# Recognition of the Kinase TagK by a Designed Minibinder

TagK is a bacterial tagatose-1-phosphate kinase. The target sequence, which may represent only part of the enzyme, is: MIHTLTLNTAIDMNIFCDPLQPAAVNRTRQTEYCPNGKGVNVSLVLHHYQQPTHVMGIFGGFTGRYIVEELRKQHINVTPAWVAEPTRINIFINDGSDEYKLVKSRRAD

The binding site consists mainly of β-strands. The target's N-terminal strand offers backbone hydrogen bonds at Met1, His3, Leu5 and Leu7. Beside it, Met56, Ile58 and Ala81 extend a hydrophobic surface bordered by His54 and Thr79, while a nearby helix presents Lys38 and Gly39.

The starting design is a minibinder of 74 residues: GVHIIIDGDDVVIVLDDDAPDPEPSPRVYRLPNGFRLFAENDHLVLVDKDGNELLRLYVKGLKEKSIRVYDLNQ

Predicted structure:
């Protein structure tokens, strides 16, 4: 049995749209939410190949709850540790021509 | 035995009953950002930098099992 523990979980929000237009409402064609974290990805690969695995990680807020629920929908065993800080979202926008990456800025505290 | 592989903010824990009995390992394993993972009775326990328990993993017979740590952050 392989257990994975991800200390810094995230959601990757992958957005696909037509070329972005400034000063306009830009509508998405497709939006995908993918759990992220090297340990989480190891367990996803193991699960895809039907190998026993168990996900552990540090999650928070509605974003953390979303990841845990999505993993459980795929029948992956998950033991979350809950913290107050919401699991971060990384935003990736592909507009057919370019890729834009928006990641949460960390304050130097 | 128990194999703990540390790779940055990620830990892989392999429970392998067929592994040879390795030499004794430390009871406390330091992780990034002040997290710590340690063996306590039959549990692997994760705590934050302030000592708050975040989760624990039950491992049957952990007291009798050897623990080997592989830190890939080198």
């Amino acid at each position: 049995m392989i257990h994975t523990l991800t200390l810094n979980t995230a959601i990757d929000m992958n957005i696909f749209c037509d070329p972005l237009q400034p000063a306009a409402v830009n509508r998405t064609r497709q939006t995908e939410y993918c759990p992220n974290g090297k340990g989480v990805n190891v367990s996803l690969v193991l699960h895809h190949y039907q190998q026993p695995t168990h996900v552990m990680g540090i999650f928070g807020g509605f974003t953390g709850r979303y990841i845990v629920e999505e993993l459980r929908k795929q029948h992956i065993n998950v033991t979350p540790a809950w913290v107050a800080e919401p699991t971060r979202i990384n935003i990736f926008i592909n507009d057919g021509s370019d890729e834009y990456k928006l990641v949460k800025s960390r304050r130097a505290d | 035995g128990v194999h703990i592989i540390i790779d940055g903010d990620d830990v892989v824990i392999v429970l392998d009953d067929d592994a040879p009995d390795p030499e004794p390992s430390p009871r406390v394993y330091r992780l990034p950002n002040g997290f710590r993972l340690f063996a306590e009775n039959d549990h692997l326990v994760l705590v934050d930098k302030d000592g708050n328990e975040l989760l624990r993993l039950y491992v049957k017979g952990l007291k009798e099992k050897s623990i080997r740590v592989y830190d890939l952050n080198q």

The binder's second strand pairs with the target's N-terminal strand. Binder residues Leu31, Phe35, Leu46, Leu54, Leu55 and Leu57 cover the hydrophobic surface, and its Asp7 and Asp10 meet the helix. All structures and outcomes here are computed predictions, with no binding measurements behind them. Each variant mutates the working design, meaning the best binder so far.

## 1. I13V and L46K

The variant carrying I13V and L46K ranks lower than the starting design. Originally, binder Ile13 shares a backbone hydrogen bond with target His3, and binder Leu46, in the fifth strand, rests against target Leu5, Leu7 and Ile58. The variant cannot be placed reliably, so its contacts are unknown. Valine can make the same backbone bond, which makes a charged lysine among hydrophobic residues the likelier cause.

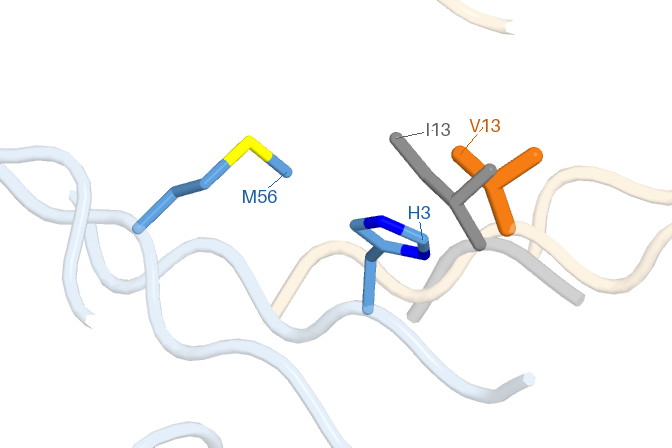
I13V near target His3 and Met56, with the variant laid onto the earlier pose, the old side chain gray, the new one orange and target residues blue. Each close-up shows one of several predicted models, with close polar atoms joined by dashes; the discussion ignores those that don't recur across predictions.

## 2. N41D

N41D leaves the ranking essentially unchanged and is not kept. Neither residue at this binder loop position holds a lasting contact with the target. Elsewhere, binder Asp9 gains a hydrogen bond to target Asn8 and a salt bridge to Arg106, without evident benefit.

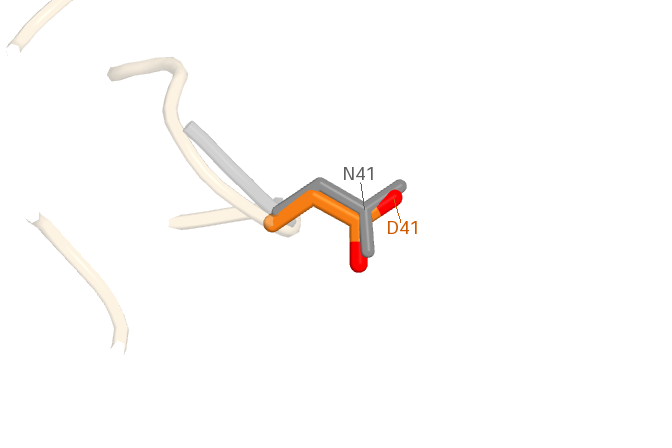
N41D, with no target residue close enough to be drawn.

## 3. N33G and L57Y

Together, N33G and L57Y are predicted to stabilize the complex, and both enter the working design. Binder loop position 33 has no steady target contact before or after. In the sixth strand, Tyr57 retains leucine's contacts with target His3 and Met56, reaches His54 and Thr79, and hydrogen-bonds to His3. A ring tipped with a hydroxyl plausibly suits this partly polar border, although its effect is not separated from that of the glycine.

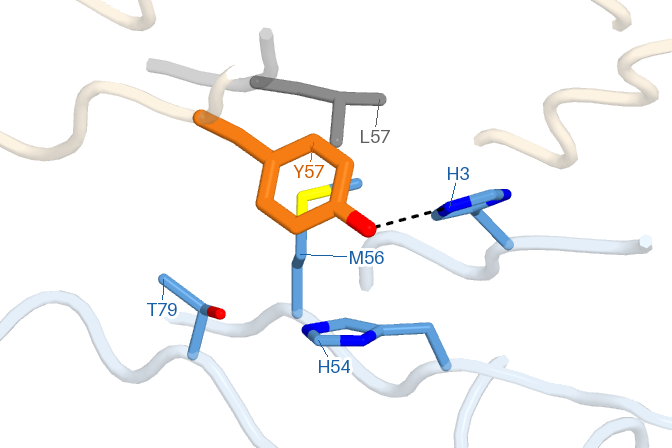
L57Y beside target His3, His54, Met56 and Thr79.

## 4. D10H and V59L

With D10H and V59L, the variant ranks level with the working design, which stays in place. Binder His10 still lies against target Lys38 and Gly39 but lacks aspartate's hydrogen bonds to Thr6 and the Gly39 backbone. Meanwhile, Leu59 in a binder loop gains a contact with target His3. A loss and a gain may be cancelling.

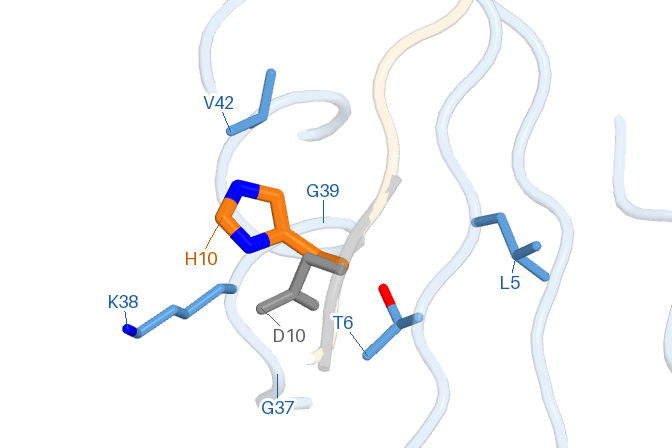
D10H near target Thr6, Lys38 and Gly39.

## 5. D10H and R27K

Pairing D10H with R27K gives a variant that ranks lower. Binder loop position 27 engages the target with neither side chain, and His10 again forfeits the hydrogen bonds to target Thr6 and Gly39. This points toward position 10, where a small carboxylate is probably a better partner for a helix backbone amide than an imidazole ring is.

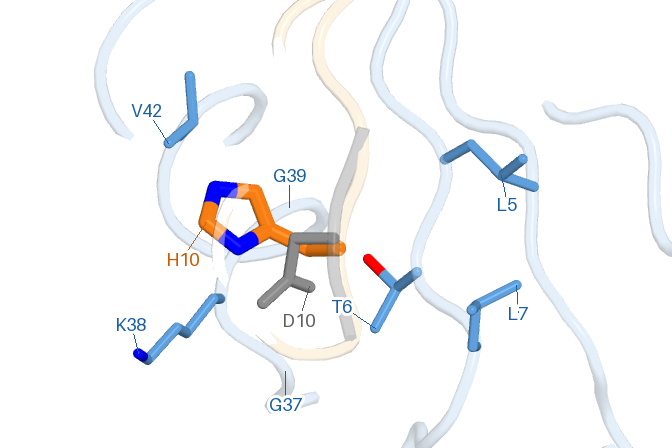
D10H with target Thr6, Gly37, Lys38 and Gly39.

## 6. D7G and L46H

D7G with L46H is predicted to destabilize the complex greatly. In the working design, binder Asp7 forms a salt bridge with target Lys38, and binder Leu46 touches target Leu5 and Ile58. No dependable binding geometry emerges for the variant. Removing the charge and bringing a polar ring to the hydrophobic surface could both contribute.

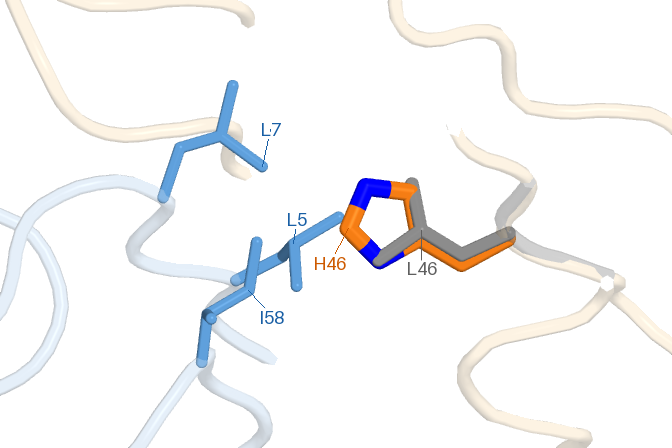
L46H near target Leu5, Leu7 and Ile58, with the variant laid onto the earlier pose.

## 7. E64P

The single mutation E64P ranks lower. This binder loop position makes no persistent target contact in either form, yet the binder shifts. Its Asp9 loses the backbone bond to target Leu7, and its Asp10 trades a hydrogen bond to target Gly39 for one to Asn8. New contacts from binder Val11 and Val12 do not make up the difference. Proline's restricted backbone may disturb the interface indirectly.

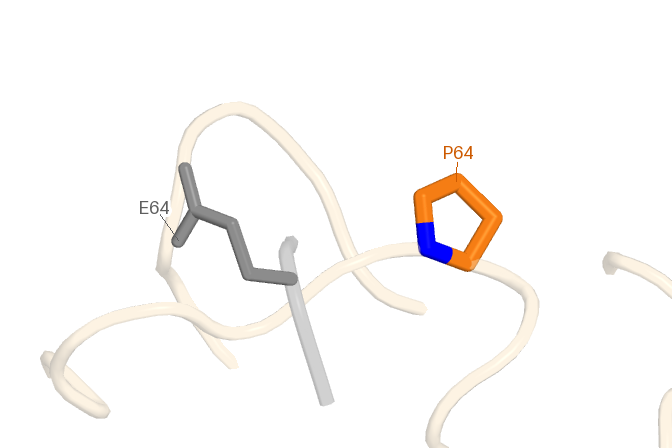
E64P, with the old binder laid onto the new pose and no target residue close enough to be drawn.

## 8. D10H and Y57V

Combining D10H and Y57V is predicted to destabilize the complex. The pose moves, and binder His10 touches target Thr6, Gly37 and Lys38 without aspartate's hydrogen bonds. Binder Val57 keeps target His54, Met56 and Thr79 but loses His3, which the binder's Val59 now touches. Both mutated positions give up hydrogen bonds, so either could be responsible.

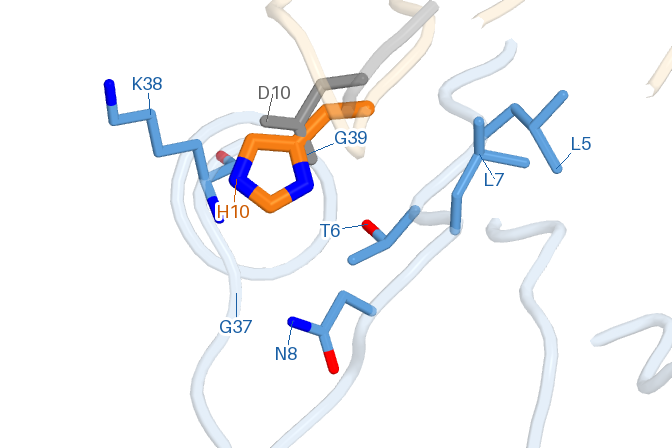
D10H beside target Thr6, Gly37, Lys38 and Gly39.

## 9. L15D

L15D ranks higher and joins the working design. This residue in the binder's second strand keeps its backbone hydrogen bond to target Met1, while leucine's contact with target His3 disappears. The contacts do not explain the gain. Aspartate may be more comfortable in solvent, or attracted to the target's amino terminus.

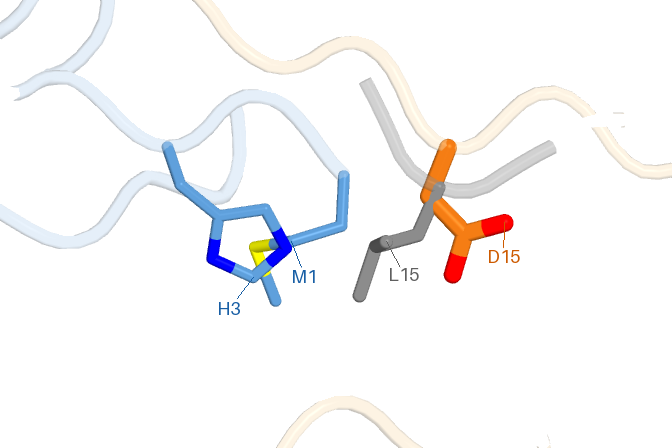
L15D near target Met1 and His3.

## 10. D17E and V59L

The pair D17E and V59L is predicted to stabilize the complex, and both mutations are carried forward. Binder loop position 17 remains without a steady partner, whereas Leu59 settles against target His3, which valine only grazes. Binder Leu55 also reaches target Thr79, although binder Asp10 loses its bond to target Thr6 and binder Val14 leaves target Ile2. Leucine's longer reach is the likelier source of the gain, consistent with the cancellation suggested in variant 4.

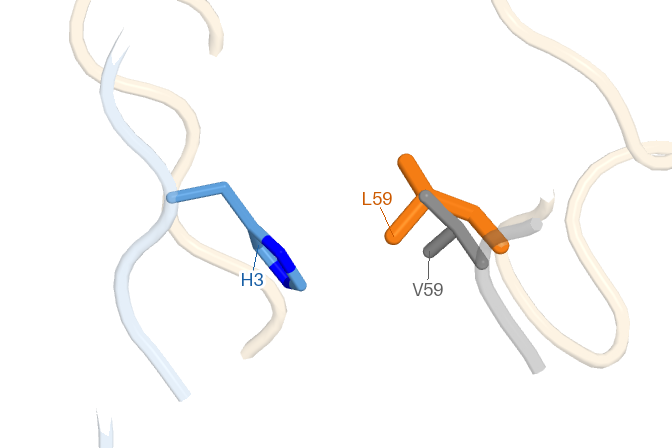
V59L beside target His3.

## 11. G33N and Y57L

The reversions G33N and Y57L make no appreciable difference to the ranking and are not adopted. Binder Asn33 loses glycine's faint contact with target Ala108. Binder Leu57 touches only target His3 and Met56, giving up the hydrogen bonds that tyrosine now makes to His3 and His54. The advantage seen in variant 3 thus appears to depend on context, perhaps because binder Leu59 now also covers target His3.

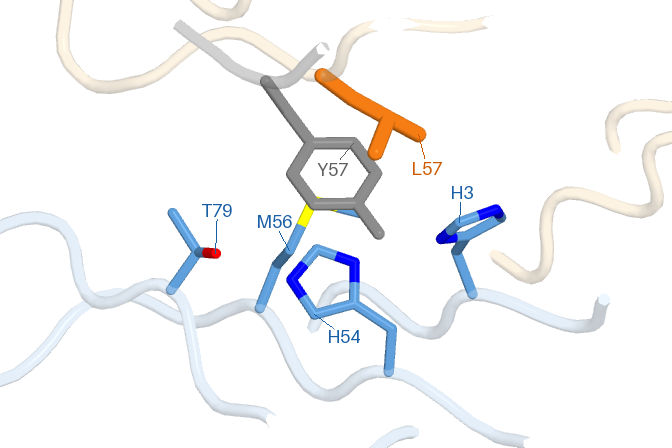
Y57L with target His3, His54, Met56 and Thr79.

## 12. L46I and L59V

A variant bearing L46I and L59V ranks far lower. Binder Ile46 retains target Leu5 but loses Leu7 and Ile58, and binder Val59 falls short of target His3. Binder Leu37 and Tyr57 also lose packing contacts. Both mutations preserve hydrophobicity while moving the side chain's branch closer to the backbone, which suggests that shape and reach matter here.

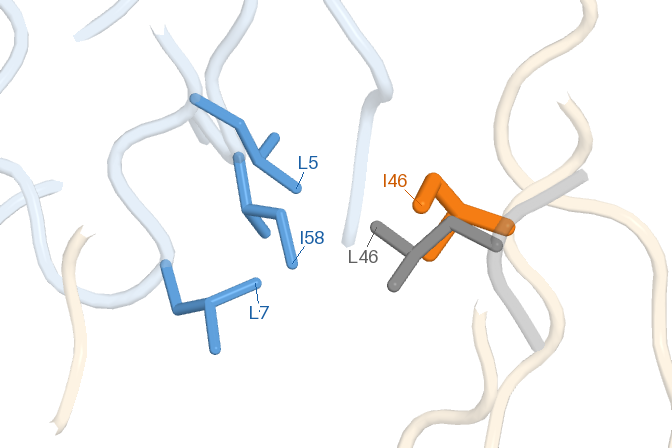
L46I near target Leu5, Leu7 and Ile58.

## 13. Y57V and L72A

Y57V and L72A are predicted to destabilize the complex sharply. Binder Val57 still meets target Met56 and Thr79 but loses both histidines and their hydrogen bonds. Binder loop position 72 has no lasting target contact either way. The lost interactions offer one explanation, though alanine might also weaken the binder's own fold.

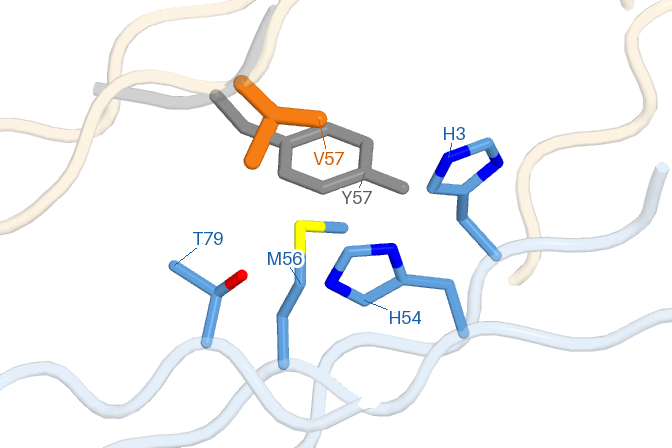
Y57V beside target His3, His54, Met56 and Thr79.

## 14. L54W and Y57N

The ranking holds roughly steady with L54W and Y57N, and neither is retained. Binder Asn57 covers less of the target than tyrosine but preserves hydrogen bonds to its His3 and His54. Binder Trp54 lies against target Ile58, Ala81 and Val83, which leucine merely brushes. The polar bonds may suffice at position 57, or tryptophan may compensate for lost packing.

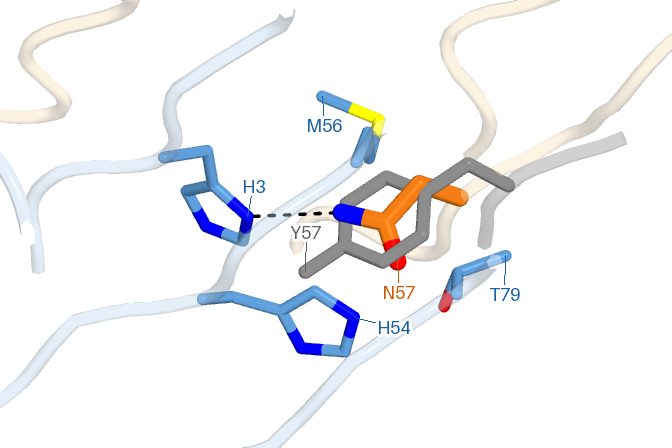
Y57N near target His3, His54, Met56 and Thr79.

## 15. D10E and V12K

With D10E and V12K in its second strand, the binder ranks far lower. Its Glu10 stays against target Lys38 and Gly39 but loses the hydrogen bond to the Gly39 backbone. Its Lys12, like valine, only skims target His3 and Thr4. Glutamate may be too long for that bond, while lysine may support the strand less well or be repelled by target Lys38.

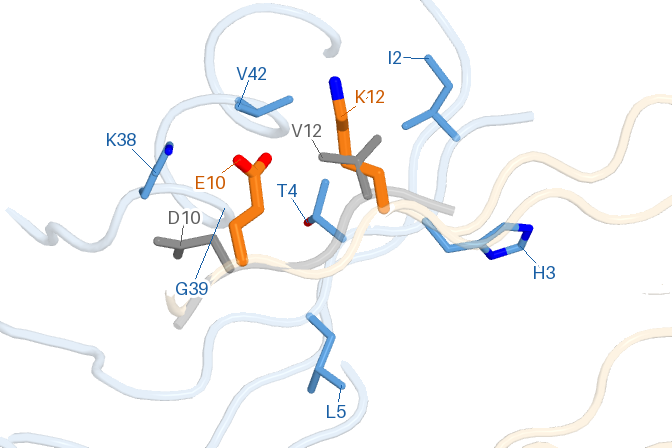
D10E and V12K near target His3, Thr4, Lys38 and Gly39.

## 16. L54H and L59G

L54H plus L59G is predicted to destabilize the complex severely. Binder His54 contacts target Ala81 in place of leucine's glancing contacts, and binder Gly59 has no side chain to meet target His3. The hydrogen bonds from binder Asp15 to target Met1 and from binder Tyr57 to target His3 also vanish. Glycine may loosen this end of the interface, though the histidine could share the blame.

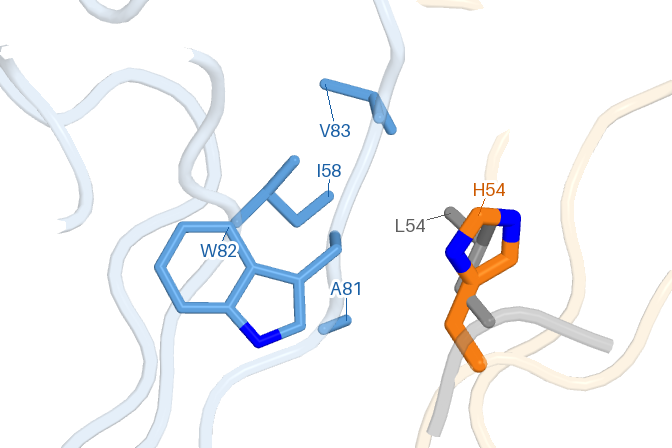
L54H beside target Ile58, Ala81, Trp82 and Val83.

## 17. G33M

G33M ranks about the same as the working design and is left out. Where the binder's glycine scarcely reaches target Ala108, methionine contacts target Leu7, Arg107, Ala108 and Asp109, and its backbone hydrogen-bonds to Asp109. Most of these partners lie at the end of the target chain, where flexibility may limit their value.

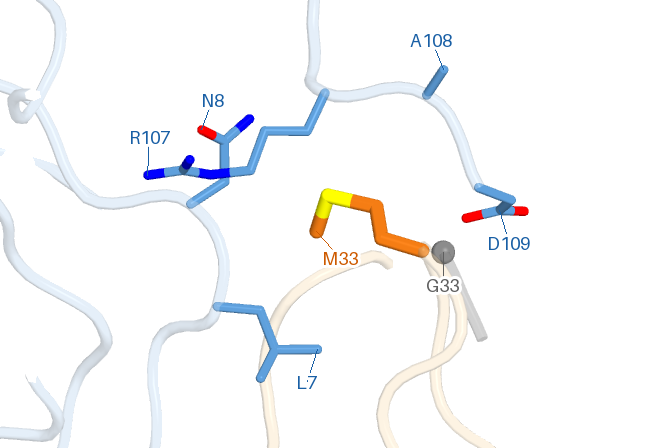
G33M near target Leu7, Arg107, Ala108 and Asp109.

## The final design and what the target favors

The best design is variant 10, which carries L15D, D17E, N33G, L57Y and V59L and ranks far higher than the start. Its sequence is: GVHIIIDGDDVVIVDDEDAPDPEPSPRVYRLPGGFRLFAENDHLVLVDKDGNELLRYYLKGLKEKSIRVYDLNQ

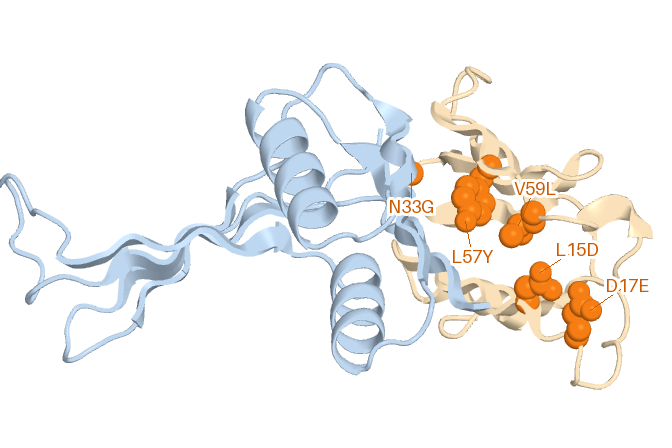
The whole final complex, with the target pale blue, the binder pale orange and side chains that differ from the start as orange spheres.

The predictions favor a binder that pairs with the target's N-terminal strand, using the backbone of binder positions 9, 11, 13 and 15. Acidic residues complement this pairing: binder Asp7 and Asp9 form salt bridges with target Lys38 and Arg106, respectively, and binder Asp10 bonds to the backbone of target Gly39. Neither histidine nor glutamate reproduces that last bond.

Over the target's hydrophobic surface, the favored design places Leu31, Phe35, Leu37, Leu46 and Leu55. Leucine appears best suited to position 46, since variants with lysine, histidine or even isoleucine there all rank lower, although each carries a second mutation. Near target His3 and His54, the predictions favor leucine at binder position 59 and a side chain at 57 that can both pack and hydrogen-bond, such as tyrosine. Leucine and asparagine are tolerated at 57 in some combinations.

The predictions argue against valine at binder position 57, shorter side chains at 59 and proline at 64. They also give little reason to add contacts for their own sake, since reaching the target's tail from position 33 brings no clear gain in predicted binding.